# Reviewing an antibody Fv against an ATP-cone domain protein

The target is an ATP-cone domain-containing protein from Candidatus Naiadarchaeales, possibly just one domain of it.

Target sequence: MNVLKRDRSTEAFSSSKLIRGCKRAGCTSTVAKIVAARVRKRAYNRISTSKIRKLAIATIRMYDSRSAKAFAGHKRH

Starting Fv: VH: EVQLLESGGGLVQPGGSLRLSCAASGFTFKNYIMAWVRQAPGKGLEWVSLLLNYPPAAYYADSVKGRFTISRDNSKNTLFLQMNRLRVEDTAVYFCVRIRVPGSSSFDLWGRGTLVTVSS VL: DIQMTQSPSTLSASVGDRVTMTCRASQTVNYRLAWYQQKPGKAPKLLIYQADNLESGIPSRFSGSGSGTEFTLTISSLQPDDVATYYCQQYSFDPTFGLGTKVEIK

Modelled complex:
């Protein structure tokens, strides 16, 4: 399955890449794995990176209320 | 009552196999991410494997990858760990655990454990 | 893997004492830190999650603090029932645990 990038090029879908991105955005390893699994299940050939991001954000909101507070500017180190 | 109960431990030779079971009760098992954690005698705790509930996806510690397989049967409220090519260093009490998600991703429910001894 | 270093290895105190133990991560885990209590022959029990949140049903004498790489578990007034080994565990990455702090009554 290929992902359609903003510049119209394509690359293979990578669960590892999505997990790393989710962890950089503040997710725990477990939540990052949940995000990757749910996005993979809903993905289709030439799914846009924008759509992947929207699916990931929706999933993060369901699973990580403390990270949601941190993203909203609440101080956590 | 909410509980996890492991079974299937025992004595096995190096290179052998065992299958652990974990019976869950008192909660909606299919809605929870489950895991295995082990503790060698007199030692600390080591995460072994994790199984997402939906969609199902399995993850393993490097020390067991390729040898162990985590699975579940939601109709029987049971988690499994198939352990192949066992080594002496796999000797431990194996705990079935539940992961609290959403929120903390902590291990909020532990079984009593089942002892696996790998020895010649 | 993330190393979790606990100190002290063993801690002796009297009933009623304030007891503090520490946990250090080899790199930042933000606030994704849990504490567990384990008595001999028993399973671990969750005490604290997200560094400073008390698990339901745990006595209020237990508290956690810290973020990033340095964390503390405090028992404000040690009770006989608190004799156990205490483990910290990070969950920013694949889970890793400290080696434990054994708490004894002298």
């Amino acid at each position: 399955m290929n992902v359609l990038k903003r510049d119209r090029s394509t690359e293979a879908f990578s669960s590892s890449k999505l997990i790393r991105g989710c962890k950089r955005a503040g997710c725990t390893s477990t939540v990052a794995k949940i995000v990757a699994a749910r996005v993979r299940k809903r993905a289709y050939n030439r799914i846009s990176t924008s759509k992947i991001r929207k699916l990931a954000i929706a999933t993060i909101r369901m699973y990580d209320s403390r990270s949601a507070k941190a993203f909203a500017g609440h101080k956590r180190h | 009552e909410v509980q996890l109960l492991e079974s299937g431990g025992g004595l096995v030779q190096p290179g052998g196999s065992l299958r652990l079971s974990c019976a869950a009760s008192g909660f909606t098992f299919k809605n929870y991410i489950m895991a295995w954690v082990r503790q060698a005698p007199g030692k600390g705790l080591e995460w072994v494997s994790l199984l997402l509930n939906y969609p199902p996806a399995a993850y393993y510690a490097d020390s067991v990858k390729g040898r162990f397989t985590i699975s579940r049967d939601n109709s029987k409220n049971t988690l499994f760990l198939q352990m192949n090519r066992l080594r002496v260093e796999d000797t431990a009490v194996y705990f079935c655990v539940r992961i609290r998600v959403p929120g903390s991703s902590s291990f909020d429910l532990w079984g009593r454990g089942t002892l696996v001894t790998v020895s010649s | 893997d993330i190393q979790m270093t606990q100190s002290p290895s063993t801690l002796s105190a009297s009933v009623g004492d304030r007891v503090t133990m520490t946990c250090r991560a080899s790199q930042t885990v933000n606030y994704r830190l849990a504490w567990y209590q384990q008595k001999p022959g028993k399973a671990p029990k969750l005490l604290i999650y997200q560094a400073d949140n008390l698990e339901s049903g745990i006595p209020s004498r237990f508290s956690g603090s810290g973020s990033g790489t340095e964390f503390t578990l405090t028992i404000s007034s040690l009770q006989p029932d608190d004799v156990a080994t205490y483990y910290c565990q990070q969950y920013s990455f694949d889970p890793t645990f400290g080696l434990g702090t054994k708490v004894e009554i002298k």

All structures and binding effects here are computed, not measured. H: and L: mark the heavy and light chains, numbered sequentially; unprefixed residues belong to the target.

The starting design lays CDR-H1 and CDR-H2 along the target helix bearing K33, I34, A37, R38 and K41, while CDR-H3 reaches Y63 and T28. The light chain covers G26 through S29, with salt bridges from L:R32 to D64 and from L:D94 to K33.

## Round 1: H:Y59E

H:Y59, in CDR-H2, rests against K33. The binder bearing glutamate here is predicted to engage the target less tightly than the starting design, which is kept. No reliable pose emerges. Glutamate could in principle pair with lysine, but ring contact apparently serves better.

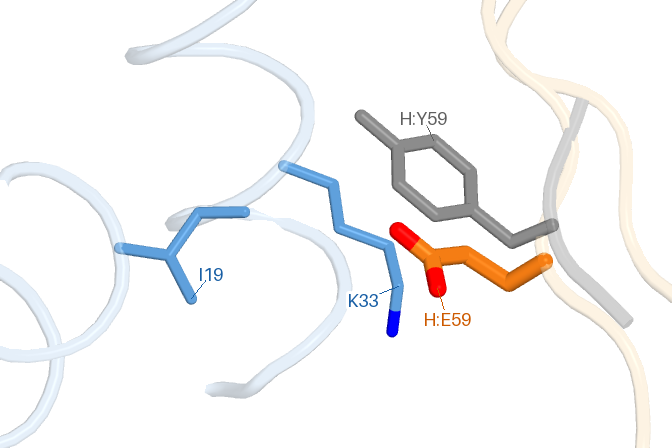
H:Y59E overlaid on the earlier pose near I19 and K33, with the old side chain gray, the new one orange and target residues blue. Here and below, any dashes link polar atoms that lie close in one sampled model; a bond that most other predictions lack is treated as absent in the text.

## Round 2: H:P55A/L:S92R

H:P55 touches A37, R38 and K41; L:S92, in CDR-L3, shares a backbone hydrogen bond with S29. With both substitutions, the modelled complex holds about as before, and neither is kept. Alanine loses steady contact, while arginine adds a bond to the K23 backbone and neighbouring heavy-chain contacts grow. Gains and losses may cancel.

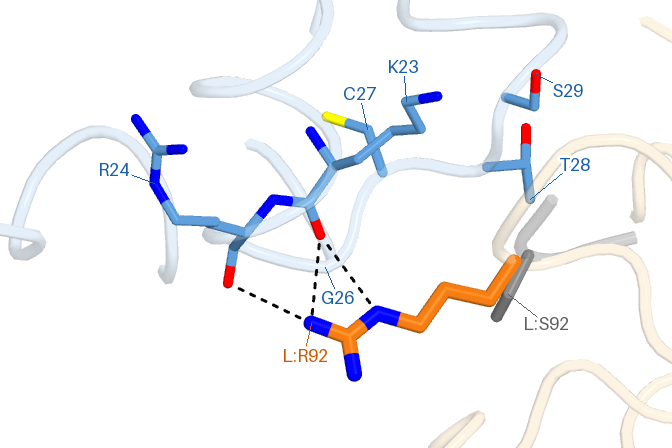
L:S92R beside K23, R24 and G26 through S29.

## Round 3: H:P55I

Here the proline against A37, R38 and K41 changes alone. Of the two, running best and variant, the better predicted binder is the running best. The variant has no dependable pose, perhaps because a larger, branched residue fits poorly against the helix.

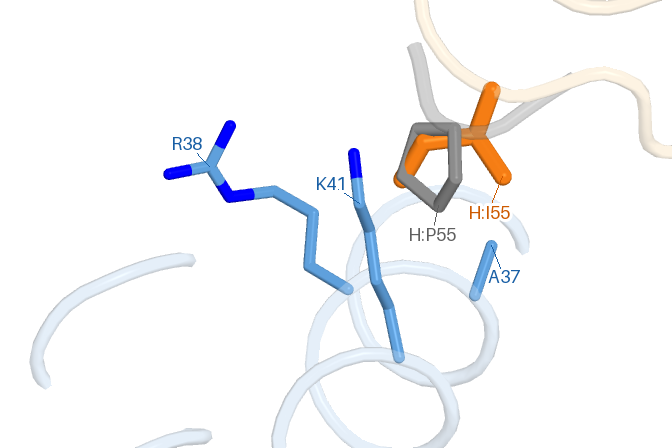
H:P55I with A37, R38 and K41.

## Round 4: L:S92Y

L:S92 offers only its backbone bond to S29. The tyrosine variant is predicted to engage the target more tightly and becomes the running best. It retains that bond, adds another to the K23 backbone and lies against G26, probably covering surface that serine cannot reach.

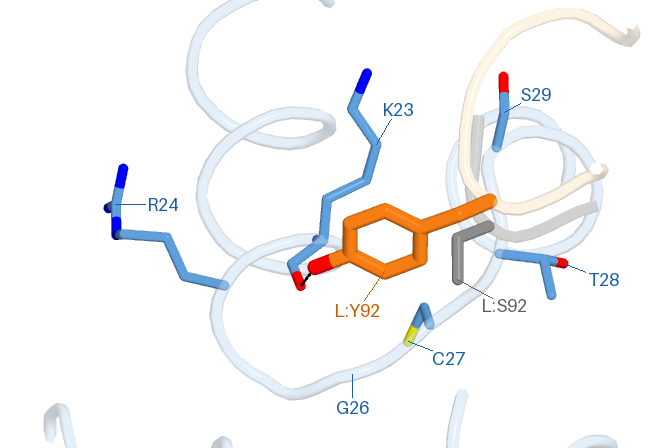
L:S92Y with K23, R24 and G26 through S29.

## Round 5: H:L52Y/H:P102W

H:L52 sits against K33 and I34, and H:P102, in CDR-H3, against Y63. Owing to this pair, the predicted complex weakens sharply, and both are dropped. No credible pose remains. Crowding by the large rings is plausible, though neither can be blamed individually.

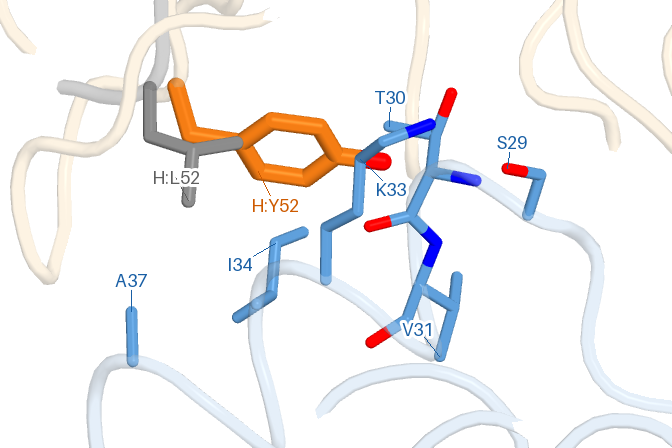
H:L52Y overlaid on the earlier pose near S29, T30, K33, I34 and A37.

## Round 6: L:Y92F

L:Y92 touches G26 and bonds to the backbones of K23 and S29. Neither running best nor variant is the clearly better predicted binder, so tyrosine stays. Phenylalanine loses the K23 bond but contacts G26 and C27, suggesting that the ring matters more than the hydroxyl.

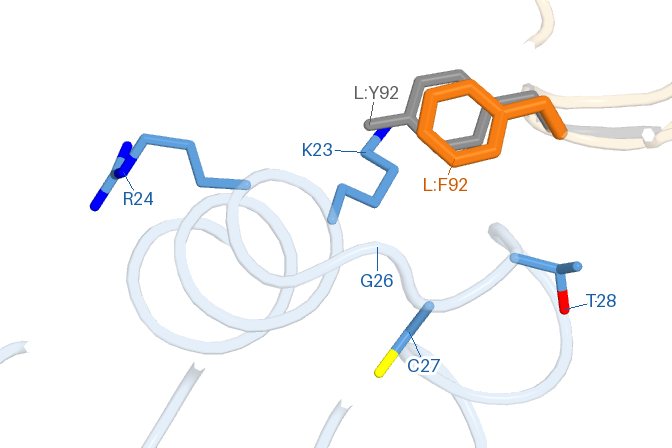
L:Y92F near K23, G26 and C27.

## Round 7: L:N30L

L:N30, in CDR-L1, has no lasting target contact. The binder bearing leucine is expected to grip more tightly and is carried forward. L:L30 settles against G26, and L:Y92 gains side-chain contact with K23. Glycine leaves the target backbone accessible, which likely suits a nonpolar neighbour.

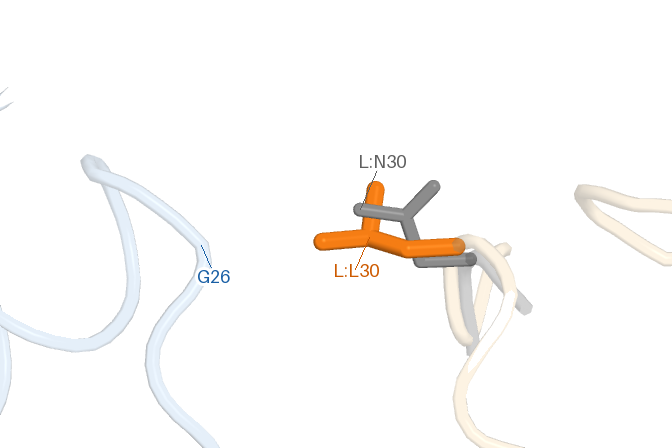
L:N30L next to G26.

## Round 8: H:N31S

H:N31, in CDR-H1, makes no persistent contact with the target. With serine, the computed complex stays about as strong, and asparagine is retained. Serine makes no steady contact either, so the position seems peripheral.

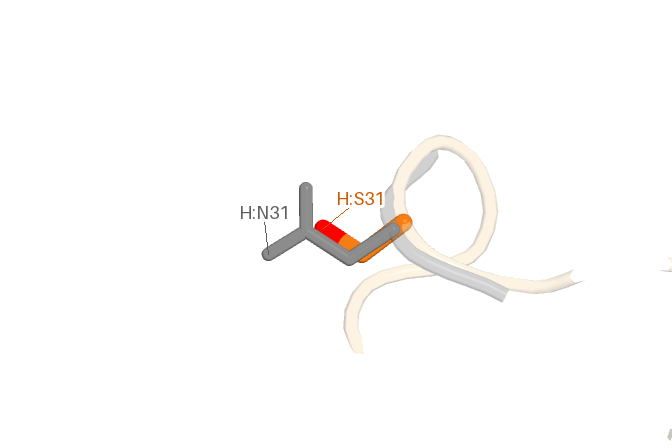
H:N31S, with no target residue near enough to draw.

## Round 9: L:L30R/L:Y92S

L:L30 covers G26; L:Y92 touches K23 and C27 and bonds to the K23 and S29 backbones. The running best is predicted to bind better than this variant and stands. Arginine only grazes A25 and G26, serine keeps just the S29 bond, and a backbone hydrogen bond from H:Y54 to R38 disappears. Thinner coverage of the loop is the likely cost, though the substitutions' shares are unknown.

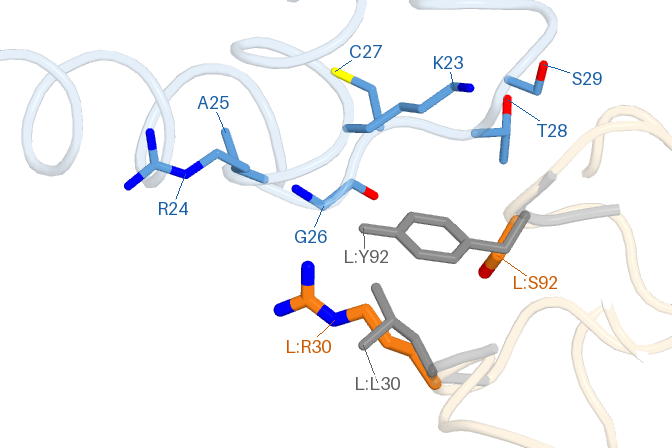
L:L30R/L:Y92S along K23 through S29.

## Round 10: L:Y92F

With L:L30 present, L:Y92 lies against K23 and C27 and makes both its hydrogen bonds. The phenylalanine variant is predicted to engage about as tightly as the running best and is not adopted. It touches K23, G26 and C27 and keeps the S29 bond, so the hydroxyl again looks dispensable.

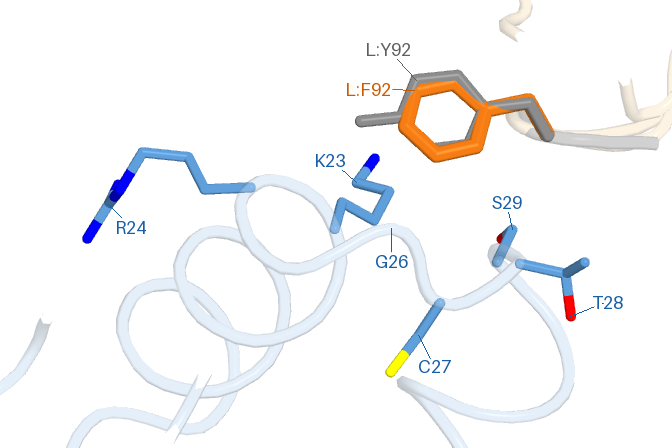
L:Y92F against K23, G26, C27 and S29.

## Round 11: H:L52R

H:L52 supplies nonpolar contact with K33 and I34. Owing to arginine, the modelled complex weakens greatly, so leucine remains. No trustworthy pose is found. Arginine brings positive charge beside K33 and, like the earlier tyrosine, may be too large for the space.

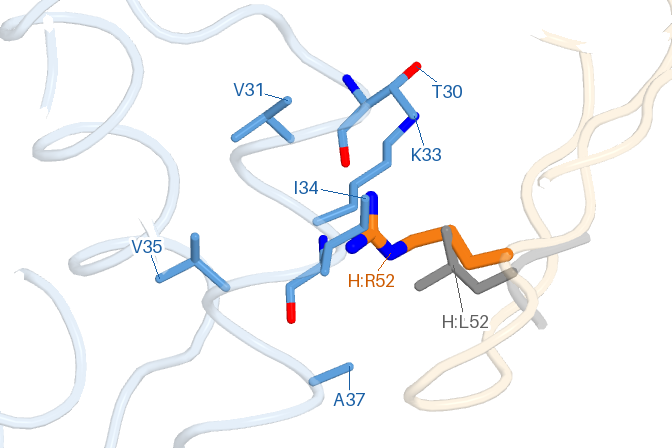
H:L52R overlaid on the earlier pose near T30, K33, I34 and A37.

## Round 12: H:I33M

H:I33, in CDR-H1, leans on I34. Of the two designs, the running best is the better predicted binder and is kept. Methionine touches T30 as well as I34, so the contacts do not explain the decline.

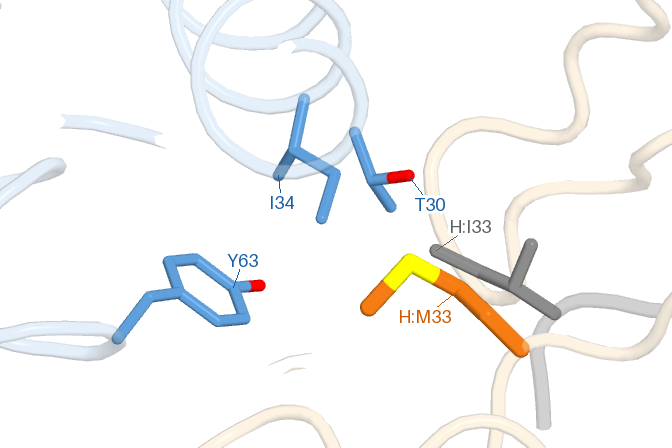
H:I33M among T30, I34 and Y63.

## Round 13: H:Y54K

H:Y54 lies against K41 and makes a backbone hydrogen bond to R38. The lysine variant is expected to bind about as tightly, and tyrosine stays. The bond survives while the K41 contact goes, suggesting that the ring contributes little.

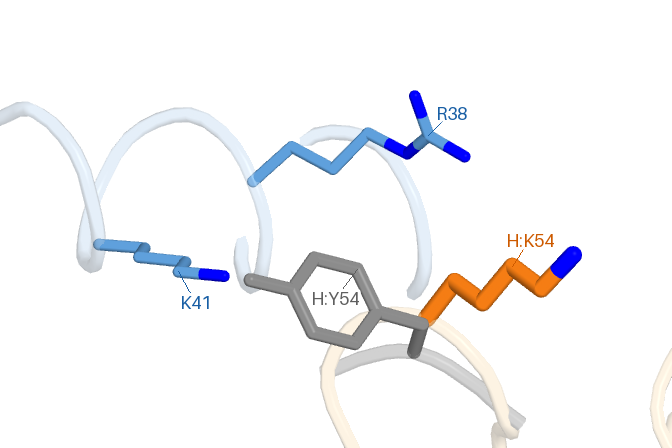
H:Y54K beside R38 and K41.

## Round 14: L:Y91S

L:Y91, in CDR-L3, rests on T28. Owing to serine, the predicted complex strengthens, giving a new running best. The T28 contact is replaced by a backbone hydrogen bond with S29, and H:G103 forms another with Y63. The smaller side chain may let both CDR3 loops settle closer.

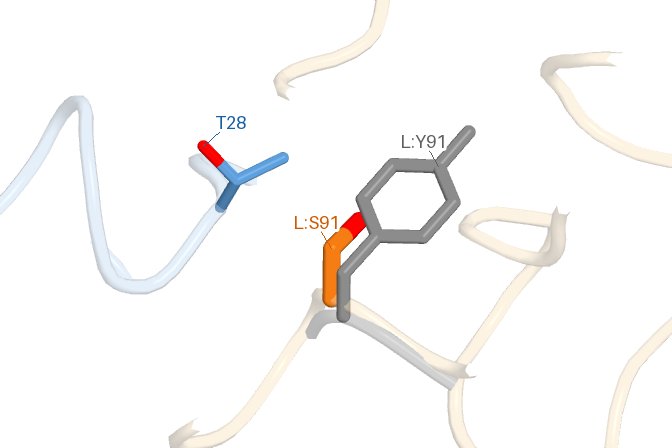
L:Y91S next to T28.

## Round 15: H:Y54E/L:Y92W

H:Y54 contacts R38 and K41; L:Y92 spans K23, G26 and C27 and bonds to S29. The running best is the stronger predicted binder, so both tyrosines remain. Glutamate forms a salt bridge with K41 and tryptophan adds a bond to the C27 backbone. These contacts leave the loss unexplained, and neither substitution is tested alone.

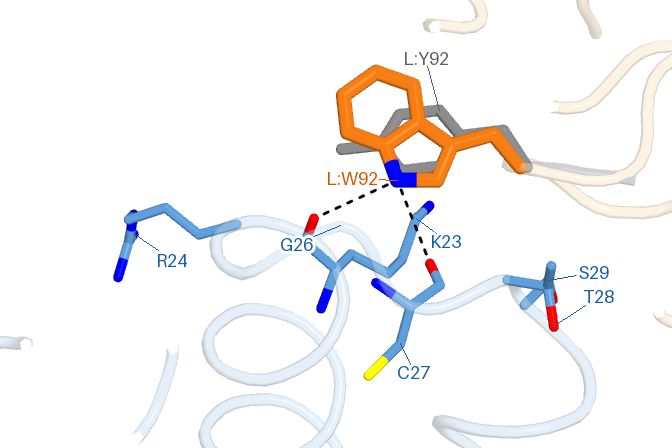
L:Y92W with K23 and G26 through S29.

## Round 16: L:F93R

L:F93, in CDR-L3, presses against K23. The binder bearing arginine is predicted to engage far less tightly and is set aside. Its positive charge sits near K23, which also loses side-chain contact with L:Y92. Repulsion probably outweighs new contacts elsewhere with T30, Y63 and D64.

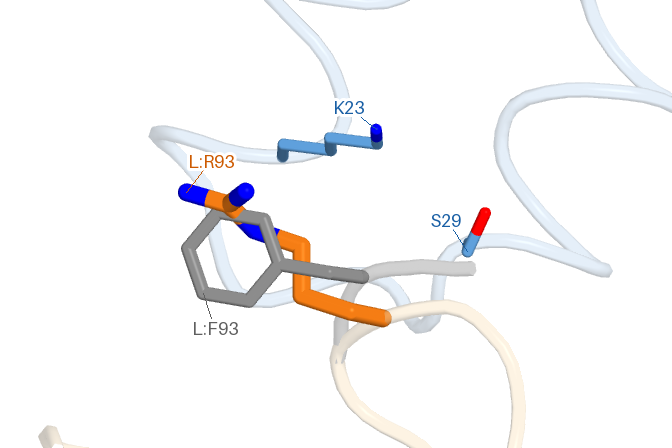
L:F93R near K23 and S29.

## Round 17: H:P102K/L:F93S

H:P102 touches Y63, and L:F93 touches K23. With this pair, the computed complex strengthens, and both are carried forward. Lysine maintains the Y63 contact, serine hydrogen-bonds to K23, and L:R32 gains a bond to S67. These may outweigh losing the H:G103 bond to Y63 and the L:Y92 contact with C27, but the credit cannot be divided.

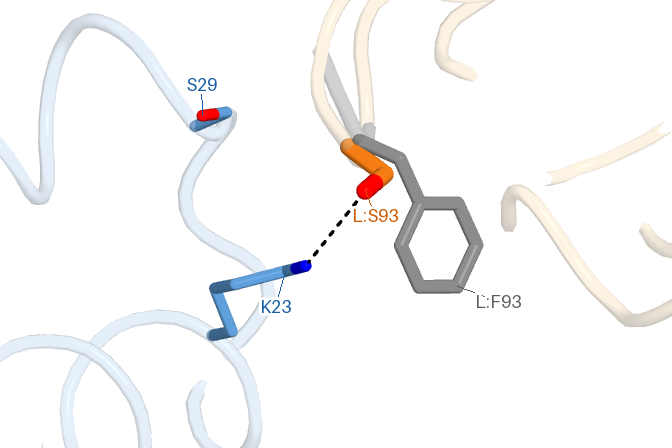
L:F93S near K23 and S29.

## Round 18: H:P55V/L:R32G

H:P55 meets A37, R38 and K41. L:R32, in CDR-L1, touches T28, pairs with D64, and bonds to S67 and the G26 backbone. The running best is by far the better predicted binder and stands. Glycine abandons that whole network; valine keeps only A37 and K41, and H:L52 and H:Y54 also lose contacts. Removing arginine is a plausible cause, but branching at H:55 may contribute too.

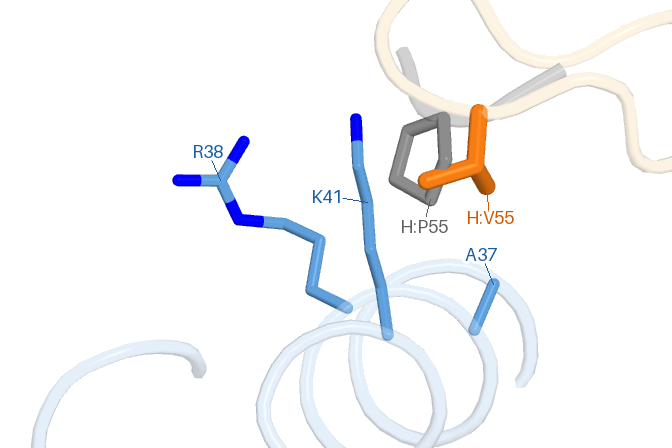
H:P55V with A37, R38 and K41.

## The resulting design

The best design carries H:P102K/L:N30L/L:Y91S/L:S92Y/L:F93S. It is predicted to bind far better than the start, and its interface is modelled with confidence.

Final Fv: VH: EVQLLESGGGLVQPGGSLRLSCAASGFTFKNYIMAWVRQAPGKGLEWVSLLLNYPPAAYYADSVKGRFTISRDNSKNTLFLQMNRLRVEDTAVYFCVRIRVKGSSSFDLWGRGTLVTVSS VL: DIQMTQSPSTLSASVGDRVTMTCRASQTVLYRLAWYQQKPGKAPKLLIYQADNLESGIPSRFSGSGSGTEFTLTISSLQPDDVATYYCQQSYSDPTFGLGTKVEIK

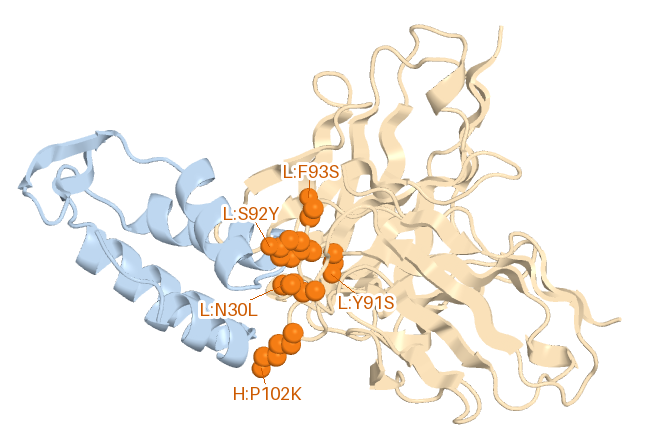
The whole complex, with the target pale blue, the binder pale orange and side chains that differ from the start as orange spheres.

## What this target wants

Along the helix from K33 to K41, the predictions favor the original nonpolar side chains: H:I33 and H:L52 against I34, H:P55 against A37, and the H:Y59 ring against K33. H:Y54 tolerates lysine, and H:N31 serine. H:V101 and H:K102 cover Y63.

From K23 to S29, they favor leucine at L:30, a small serine at L:91, and tyrosine or phenylalanine at L:92, with backbone bonds to S29 from the latter two positions. Serine at L:93 offers K23 a neutral hydrogen-bond partner, though it is tested only alongside H:K102. The charged anchors L:R32 and L:D94 pair with D64 and K33 and look worth preserving, although neither is varied alone.

The predictions disfavor arginine at H:52 or L:93, both beside target lysines, as well as glutamate at H:59, methionine at H:33 and isoleucine at H:55. Enlarging H:52 and H:102 together also fares poorly. Extra contacts, even a salt bridge, do not by themselves ensure tighter predicted binding.